Antibody Fv replacements against a HicB-like antitoxin domain

Target, the HicB-like antitoxin of toxin-antitoxin system domain-containing protein: MQFNIIIEKDEDGWFVASVPALPGCHTQAQGMDDLLERIHEAIELYIDVQGVPSSDMVRSFVGVQIIDVETS

Starting Fv: VH: EVKLEESGGGLVQPGGSMKLSCATSGFAFRIFDMDWVRQSPEKGLEWVAEIREKDYNYATYYAESVKGRFTISRDDSKRRVYLQMNTLRAEDTGIYYCTGIEFPIPGFQYWGQGTLVTVSA VL: DVVMTQTPLSLPVSLGNQASISCRSSQSVVGSLGNNFLHWYLQKPGQSPKLLIYKASNRASGVPDRFSGSGSGTDFTLKISRVEAEDLGVYFCSQTYQLPYTFGSGTKLEIK

Backbone model:
């Protein structure tokens, strides 16, 4: 089963990975290889405790887009 | 690197109040569930309270022995955790540690040095 | 609540010998995918607890390979293959499978 992950860098320089399909599933590391290993394990533990969220609608991943919006 | 520092402990009379603080640095605090664990000679290590991170709406949980008397809170912008302790009893005496859980390590990876709380007449 | 029972409560050992500590939970601490939510800590005199083993058998960062954990379900064991002076202190097991999280009463490892 595949999960999309979002990787960001926090203000202290740590890489943080989160899993949109699994709310609250995230981890951190100082290096990218370590992060990917850690998020894989974190997903497994998340499912072990909470299961996989079910959905009435299954959607295929297409992409991520950054859109700038002026708010003033 | 990773640092957790508890403060605010001391001597207090039964029925009194005290607020503990835990300052953290060196890790992504915002994604940790944060906990207080206390230690006494009589009861050993005892989990006290947990506050979950933002994606769980900061839900709080308490040991039965402290429910209604203690309140855990957190400030993500300051990277701090707090424990407000009211109606203190002698059995609340112990060393209070700040700690937390973040997968893939589902146990308490980081511990502060602890702050001593003494509840005595 | 999940009660964690450790044996022995005191374990005198000669340096260089093997030590073995048992932890038994009153109910299963295993998730649906087989992960054991059972962890071991060492508290040296005057220090806070430090994580040694998580998920029954995984050594935390910096923990020497003479420490090993085993077991599943309700019965768990921590082994130290060759005890050194720096290993002395109190060993705790704990579970984080369900709230309230609970700890064993501790096993004091001391020189025989």
């Amino acid at each position: 089963m595949q999960f999309n992950i979002i990787i960001e860098k926090d203000e202290d320089g740590w890489f943080v990975a989160s899993v949109p399909a699994l709310p609250g599933c995230h981890t951190q590391a100082q290096g990218m290889d370590d992060l990917l290993e850690r998020i894989h394990e974190a997903i497994e533990l998340y499912i072990d405790v909470q299961g996989v969220p079910s959905s009435d609608m299954v959607r295929s991943f297409v992409g991520v887009q950054i859109i700038d919006v002026e708010t003033s | 690197e990773v640092k957790l520092e508890e403060s605010g402990g001391g001597l207090v009379q039964p029925g009194g109040s005290m607020k503990l603080s835990c300052a953290t640095s060196g890790f992504a605090f915002r994604i940790f569930d944060m906990d207080w664990v206390r230690q006494s000679p009589e009861k050993g290590l005892e989990w006290v309270a947990e506050i979950r991170e933002k994606d769980y709406n900061y839900a709080t949980y308490y040991a039965e022995s402290v429910k209604g008397r203690f309140t855990i809170s957190r400030d993500d912008s300051k990277r701090r955790v707090y424990l407000q302790m009211n109606t203190l009893r002698a059995e609340d005496t112990g060393i209070y540690y700040c700690t937390g859980i973040e997968f893939p390590i589902p146990g308490f990876q980081y511990w502060g040095q602890g702050t001593l709380v003494t509840v005595s007449a | 609540d999940v009660v964690m029972t450790q044996t022995p409560l005191s374990l005198p050992v000669s340096l260089g010998n093997q030590a073995s500590i048992s932890c038994r939970s009153s109910q299963s601490v295993v998730g649906s995918l087989g992960n054991n939510f059972l962890h071991w800590y060492l508290q040296k005199p005057g220090q806070s607890p430090k994580l040694l083993i998580y998920k029954a058998s995984n050594r935390a960062s910096g923990v020497p390979d003479r420490f090993s954990g085993s077991g599943s379900g309700t019965d768990f064991t921590l082994k130290i293959s060759r005890v050194e002076a720096e290993d002395l202190g109190v060993y705790f097991c704990s579970q984080t499978y369900q709230l309230p999280y609970t700890f064993g009463s501790g096993t004091k490892l001391e020189i025989k």

The site on the target comprised a helical face (Arg38, Glu41, Ala42 and Leu45 through Val49), strand residues (Asp10, Trp14, Val16 and His26 through Gln28) and loop residues (Glu11, Asp12 and Leu22 through Cys25). Numbering is sequential along each chain, so antibody positions may differ from the standard schemes.

All structures here were predicted, and every outcome was computed from them rather than measured. Each design was built on the current lead and compared with it. The first lead was the starting Fv, which could not be placed on the target with confidence.

Heavy-chain Pro104Thr, in CDR-H3, ranked lower. It exchanged a rigid ring for a small polar side chain, but neither version had a reliable pose, so there were no contacts to explain the drop.

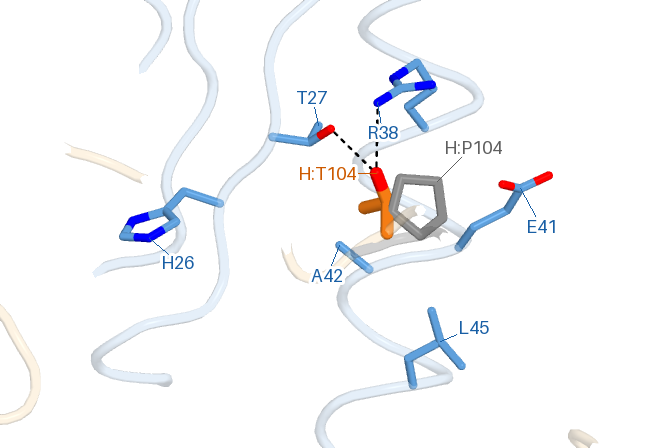
Heavy-chain Pro104Thr near target Thr27, Arg38, Glu41 and Ala42, with the old side chain gray, the new one orange and target residues blue. Throughout, dashed lines are the polar contacts of just the one model drawn; a bond that most other predictions lack is treated as absent in the text.

Heavy-chain Ile31Leu/Pro104Ile, in CDR-H1 and CDR-H3, was computed to be unfavorable. The placement remained uncertain, and the effects of the two replacements could not be separated.

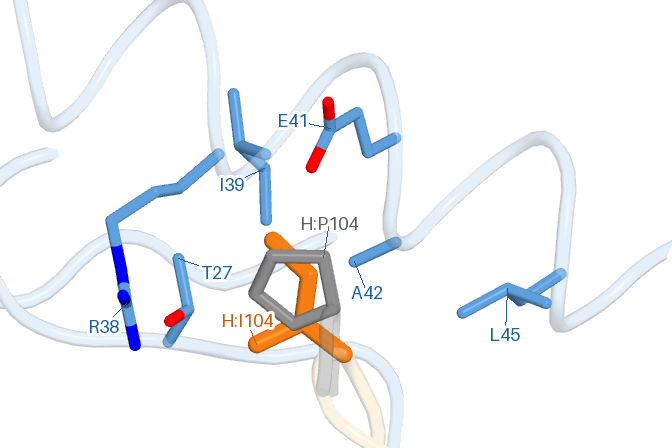
Heavy-chain Pro104Ile with target Thr27, Arg38, Glu41, Ala42 and Leu45.

With heavy-chain Tyr56Leu, in CDR-H2, the modelled interaction got stronger. The Fv now had a credible pose, with Leu56 resting against target Pro23 and Gly24. A compact aliphatic side chain may have fitted this loop more easily than a phenol ring, though there was no dependable tyrosine pose for comparison. This became the current lead.

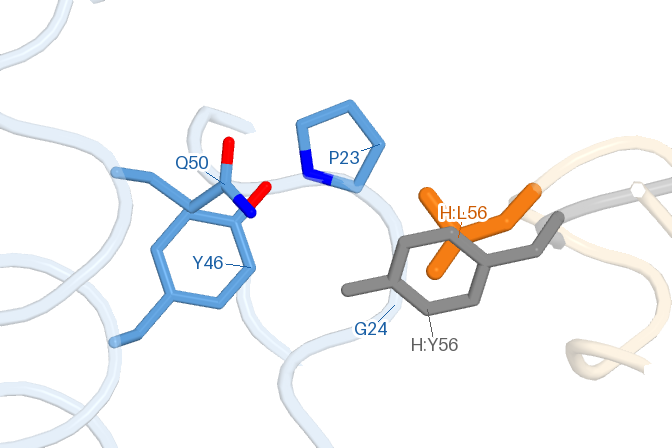
Heavy-chain Tyr56Leu with target Pro23, Gly24, Tyr46 and Gln50.

Heavy-chain Ile31Pro ranked lower. Ile31 had lain across target Val16, His26, Thr27 and Gln28, and with proline the docking became uncertain. Proline has less reach and restricts the backbone, either of which could have spoiled the fit against these strands.

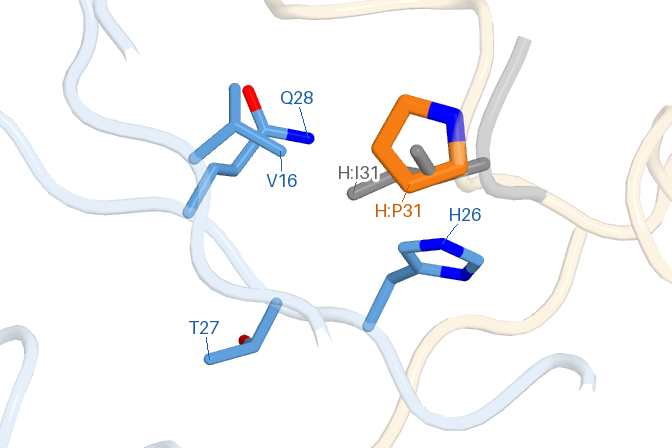
Heavy-chain Ile31Pro with target Val16, His26, Thr27 and Gln28.

Heavy-chain Arg30Glu/light-chain Gly34Leu, in CDR-H1 and CDR-L1, weakened the modelled interaction. Arg30 had made no consistent contact and Gly34 had only grazed target Asp48, yet the pose was no longer trustworthy. A charge reversal facing an acidic target could have been responsible, as could the loss of a flexible glycine.

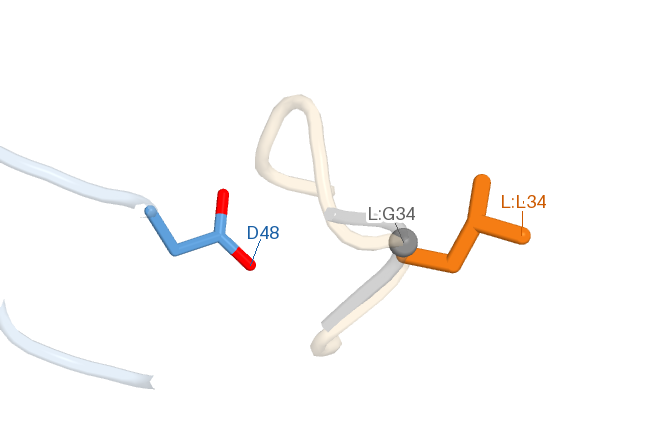
Light-chain Gly34Leu with target Asp48.

Heavy-chain Arg30Phe ranked about level with the current lead and was not kept. The ring reached target Val16, where arginine had no lasting partner, but this added contact brought no predicted gain. The positive charge also appeared dispensable.

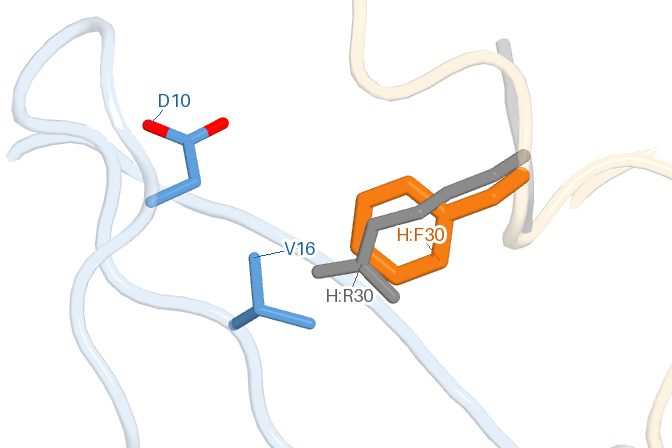
Heavy-chain Arg30Phe with target Asp10 and Val16.

Heavy-chain Phe103Glu, in CDR-H3, was computed to be unfavorable. Phe103 had packed against target Ala42, Leu45 and Tyr46 while its backbone hydrogen-bonded to Thr27. The glutamate version could not be docked convincingly, probably because it put a carboxylate on a hydrophobic patch where shedding water is costly.

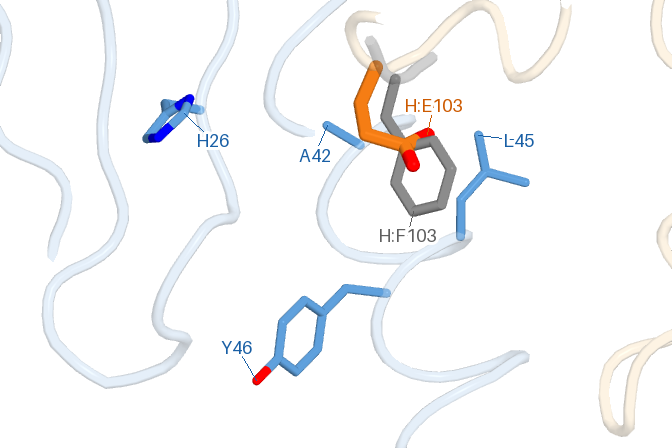
Heavy-chain Phe103Glu with target His26, Ala42, Leu45 and Tyr46.

Light-chain Asn35Tyr, in CDR-L1, left the modelled interaction essentially unchanged. Asn35 had touched target Leu45 and Asp48, hydrogen-bonding to the latter through both side chain and backbone. Tyrosine kept the packing and the backbone bond, but its side chain bonded to and leaned on target Glu44 instead. Heavy-chain Pro106 also lost touch with Leu45. The gains and losses seemed to cancel, and Asn35 stayed.

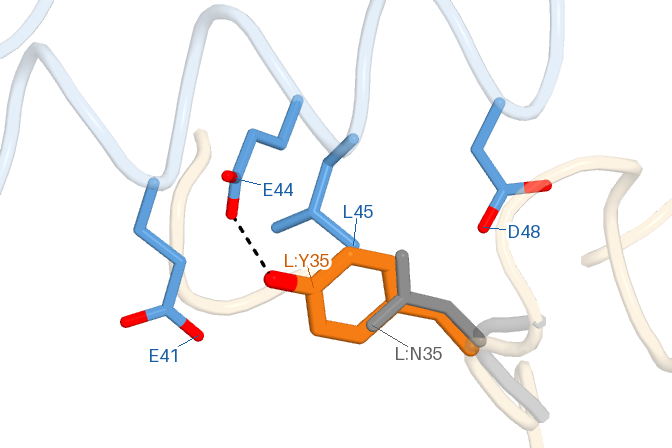
Light-chain Asn35Tyr with target Glu41, Glu44, Leu45 and Asp48.

Light-chain Tyr97Phe, in CDR-L3, was computed to be neutral and was not adopted. Neither residue engaged the target consistently, so removing the hydroxyl presumably cost the interface nothing.

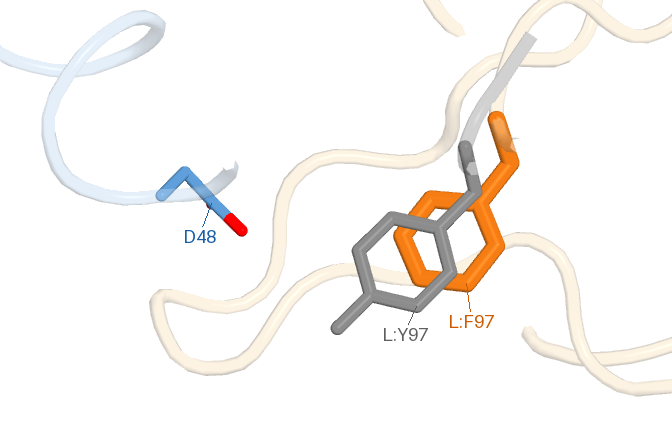
Light-chain Tyr97Phe with target Asp48.

Light-chain Leu33Pro, in CDR-L1, ranked lower. Leu33 had sat against target Glu44, Ile47 and Asp48, with a backbone hydrogen bond to Asp48. Proline left no reliable pose. It lacks the amide hydrogen that a backbone can donate to a carboxylate, and it may also have bent the loop away.

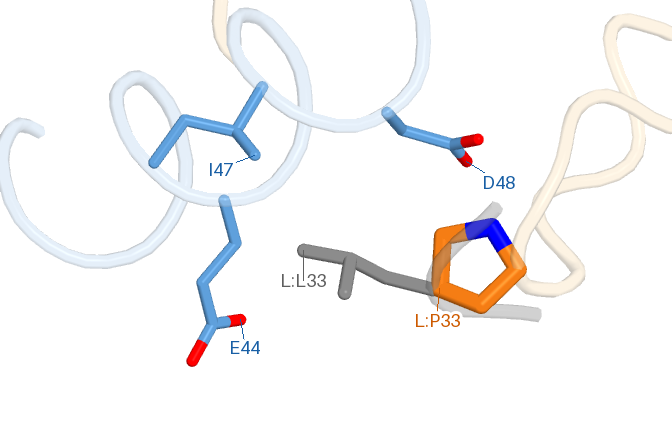
Light-chain Leu33Pro with target Glu44, Ile47 and Asp48.

Heavy-chain Glu102Ser, in CDR-H3, made little difference to the ranking, so glutamate was retained. Glu102 had formed a salt bridge with target Arg38 and had packed against and hydrogen-bonded to Thr27, whereas serine merely brushed His26. The contacts did not explain why so much could be given up so cheaply.

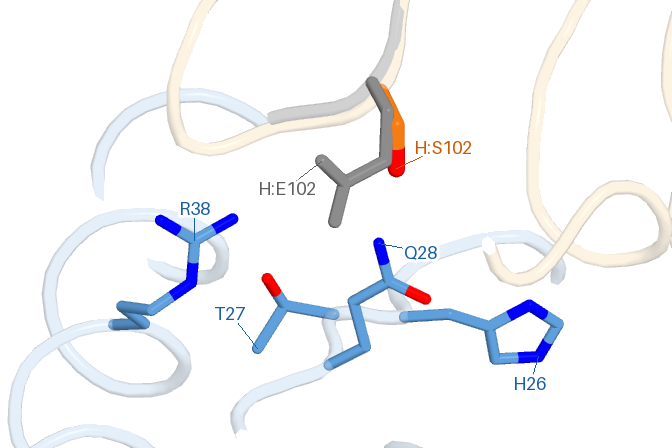
Heavy-chain Glu102Ser with target His26, Thr27, Gln28 and Arg38.

Heavy-chain Phe32Trp/light-chain Leu33Arg was computed to be favorable. In CDR-H1, Phe32 had scarcely reached target Gln28, while tryptophan, which carries a ring NH, hydrogen-bonded to it. Arg33 kept the backbone bond to target Asp48 and the packing on Ile47 and Asp48, but no longer touched Glu44. Light-chain Phe37 also lost its contact with Asp48. The new hydrogen bond or the positive charge near an acidic helix may have helped, but neither replacement was tested alone. Both passed into the current lead.

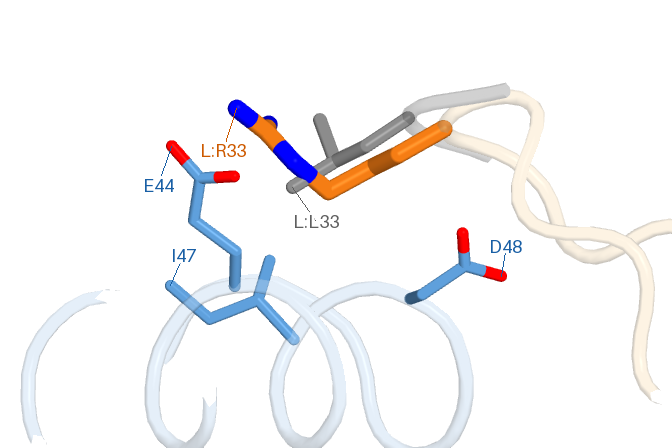
Light-chain Leu33Arg with target Glu44, Ile47 and Asp48.

With light-chain Gly31Asp, in CDR-L1, the modelled interaction got much weaker. Gly31 had been in marginal contact with target Asp48, and aspartate left the Fv without a credible placement. Repulsion between the neighboring carboxylates was a likely cause.

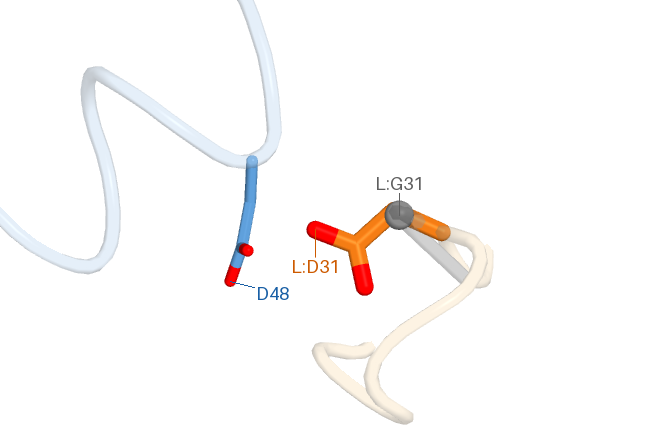
Light-chain Gly31Asp with target Asp48.

Light-chain Gly31Tyr ranked higher and became the current lead. Where glycine had offered almost no surface, the ring packed against target Asp48 and Val49. The rest of the loop adjusted: light-chain Ser32 traded a hydrogen bond to the Asp48 backbone for one to its side chain, Arg33 left target Ile47, and Gly34 lost a backbone bond to Asp48. The added packing apparently outweighed those losses, which suggested that aspartate's problem had been charge rather than size.

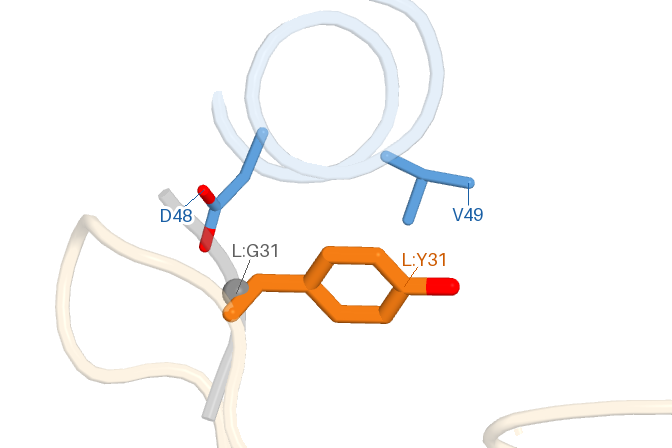
Light-chain Gly31Tyr with target Asp48 and Val49.

Heavy-chain Pro104Leu strengthened the modelled interaction and was carried forward. Proline had contacted target Arg38, Glu41 and Ala42, and leucine kept these while extending to Thr27. Heavy-chain Phe103 gained packing on target Cys25 but lost its backbone bond to Thr27, and Pro106 moved off Leu45. Leucine may have filled the space between helix and strand better than a β-branched residue could. However, threonine and isoleucine had been tried in an Fv without a settled pose, and isoleucine only alongside another replacement, so the comparison was loose.

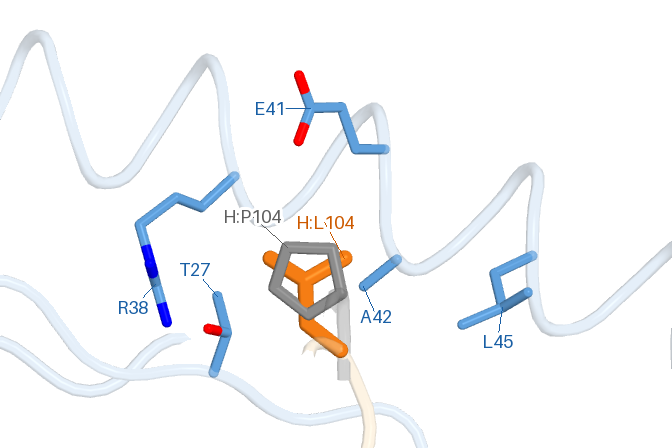
Heavy-chain Pro104Leu with target Thr27, Arg38, Glu41, Ala42 and Leu45.

Heavy-chain Leu56Pro was computed to be unfavorable, and leucine stayed. The packing on target Pro23 and Gly24 disappeared. Heavy-chain Asp55 also lost its hydrogen bond to the Gly24 backbone and its packing on His26, and heavy-chain framework Arg79 lost its salt bridge with target Glu11. Losses this widespread suggested that proline had reshaped CDR-H2 or shifted the Fv.

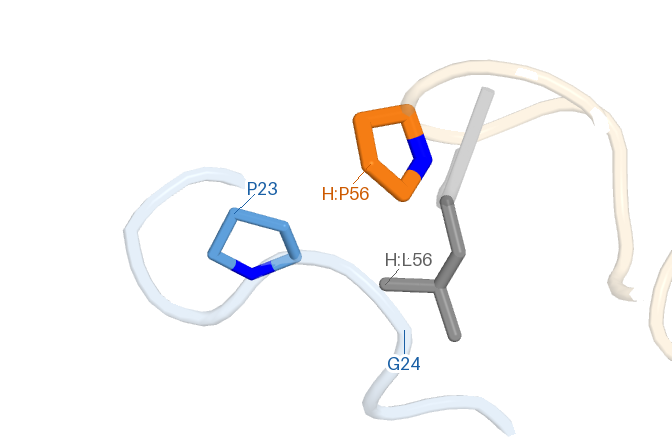
Heavy-chain Leu56Pro with target Pro23 and Gly24.

The best design overall carried heavy-chain Phe32Trp/Tyr56Leu/Pro104Leu and light-chain Gly31Tyr/Leu33Arg. It ranked far higher than the starting Fv, although its predicted interface was only moderately confident.

Final Fv: VH: EVKLEESGGGLVQPGGSMKLSCATSGFAFRIWDMDWVRQSPEKGLEWVAEIREKDLNYATYYAESVKGRFTISRDDSKRRVYLQMNTLRAEDTGIYYCTGIEFLIPGFQYWGQGTLVTVSA VL: DVVMTQTPLSLPVSLGNQASISCRSSQSVVYSRGNNFLHWYLQKPGQSPKLLIYKASNRASGVPDRFSGSGSGTDFTLKISRVEAEDLGVYFCSQTYQLPYTFGSGTKLEIK

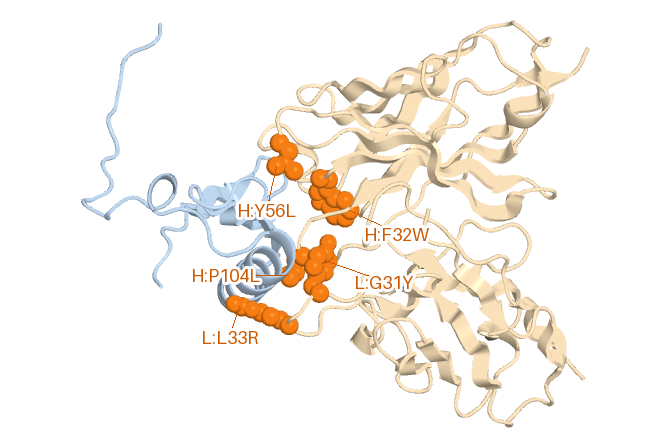
The whole final complex, with the target pale blue, the Fv pale orange and the side chains that differ from the start as orange spheres.

Taken together, the predictions favored hydrophobic CDR-H3 side chains between the target's helix and strand: heavy-chain Phe103 on Cys25, Ala42, Leu45 and Tyr46, and Leu104 on Thr27, Arg38, Glu41 and Ala42. They also favored aliphatic residues at heavy-chain 31, over target Val16, His26 and Thr27, and at heavy-chain 56, against Pro23 and Gly24. Polar contacts surrounded this packing, from heavy-chain Trp32 to target Gln28, Glu53 and Asp55 to His26, and Arg79 to Glu11 and Asp12, though none was tested in isolation.

At the end of the helix, the models favored an uncharged aromatic at light-chain 31 covering target Asp48 and Val49, with light-chain Ser32, Arg33 and Asn35 hydrogen-bonding to Asp48. Heavy-chain 30 and 102 and light-chain 35 and 97 each tolerated a single replacement without predicted benefit. The predictions argued against proline at heavy-chain 31 and 56 or light-chain 33, against a carboxylate at heavy-chain 103, and most strongly against one at light-chain 31, beside the target's Asp48.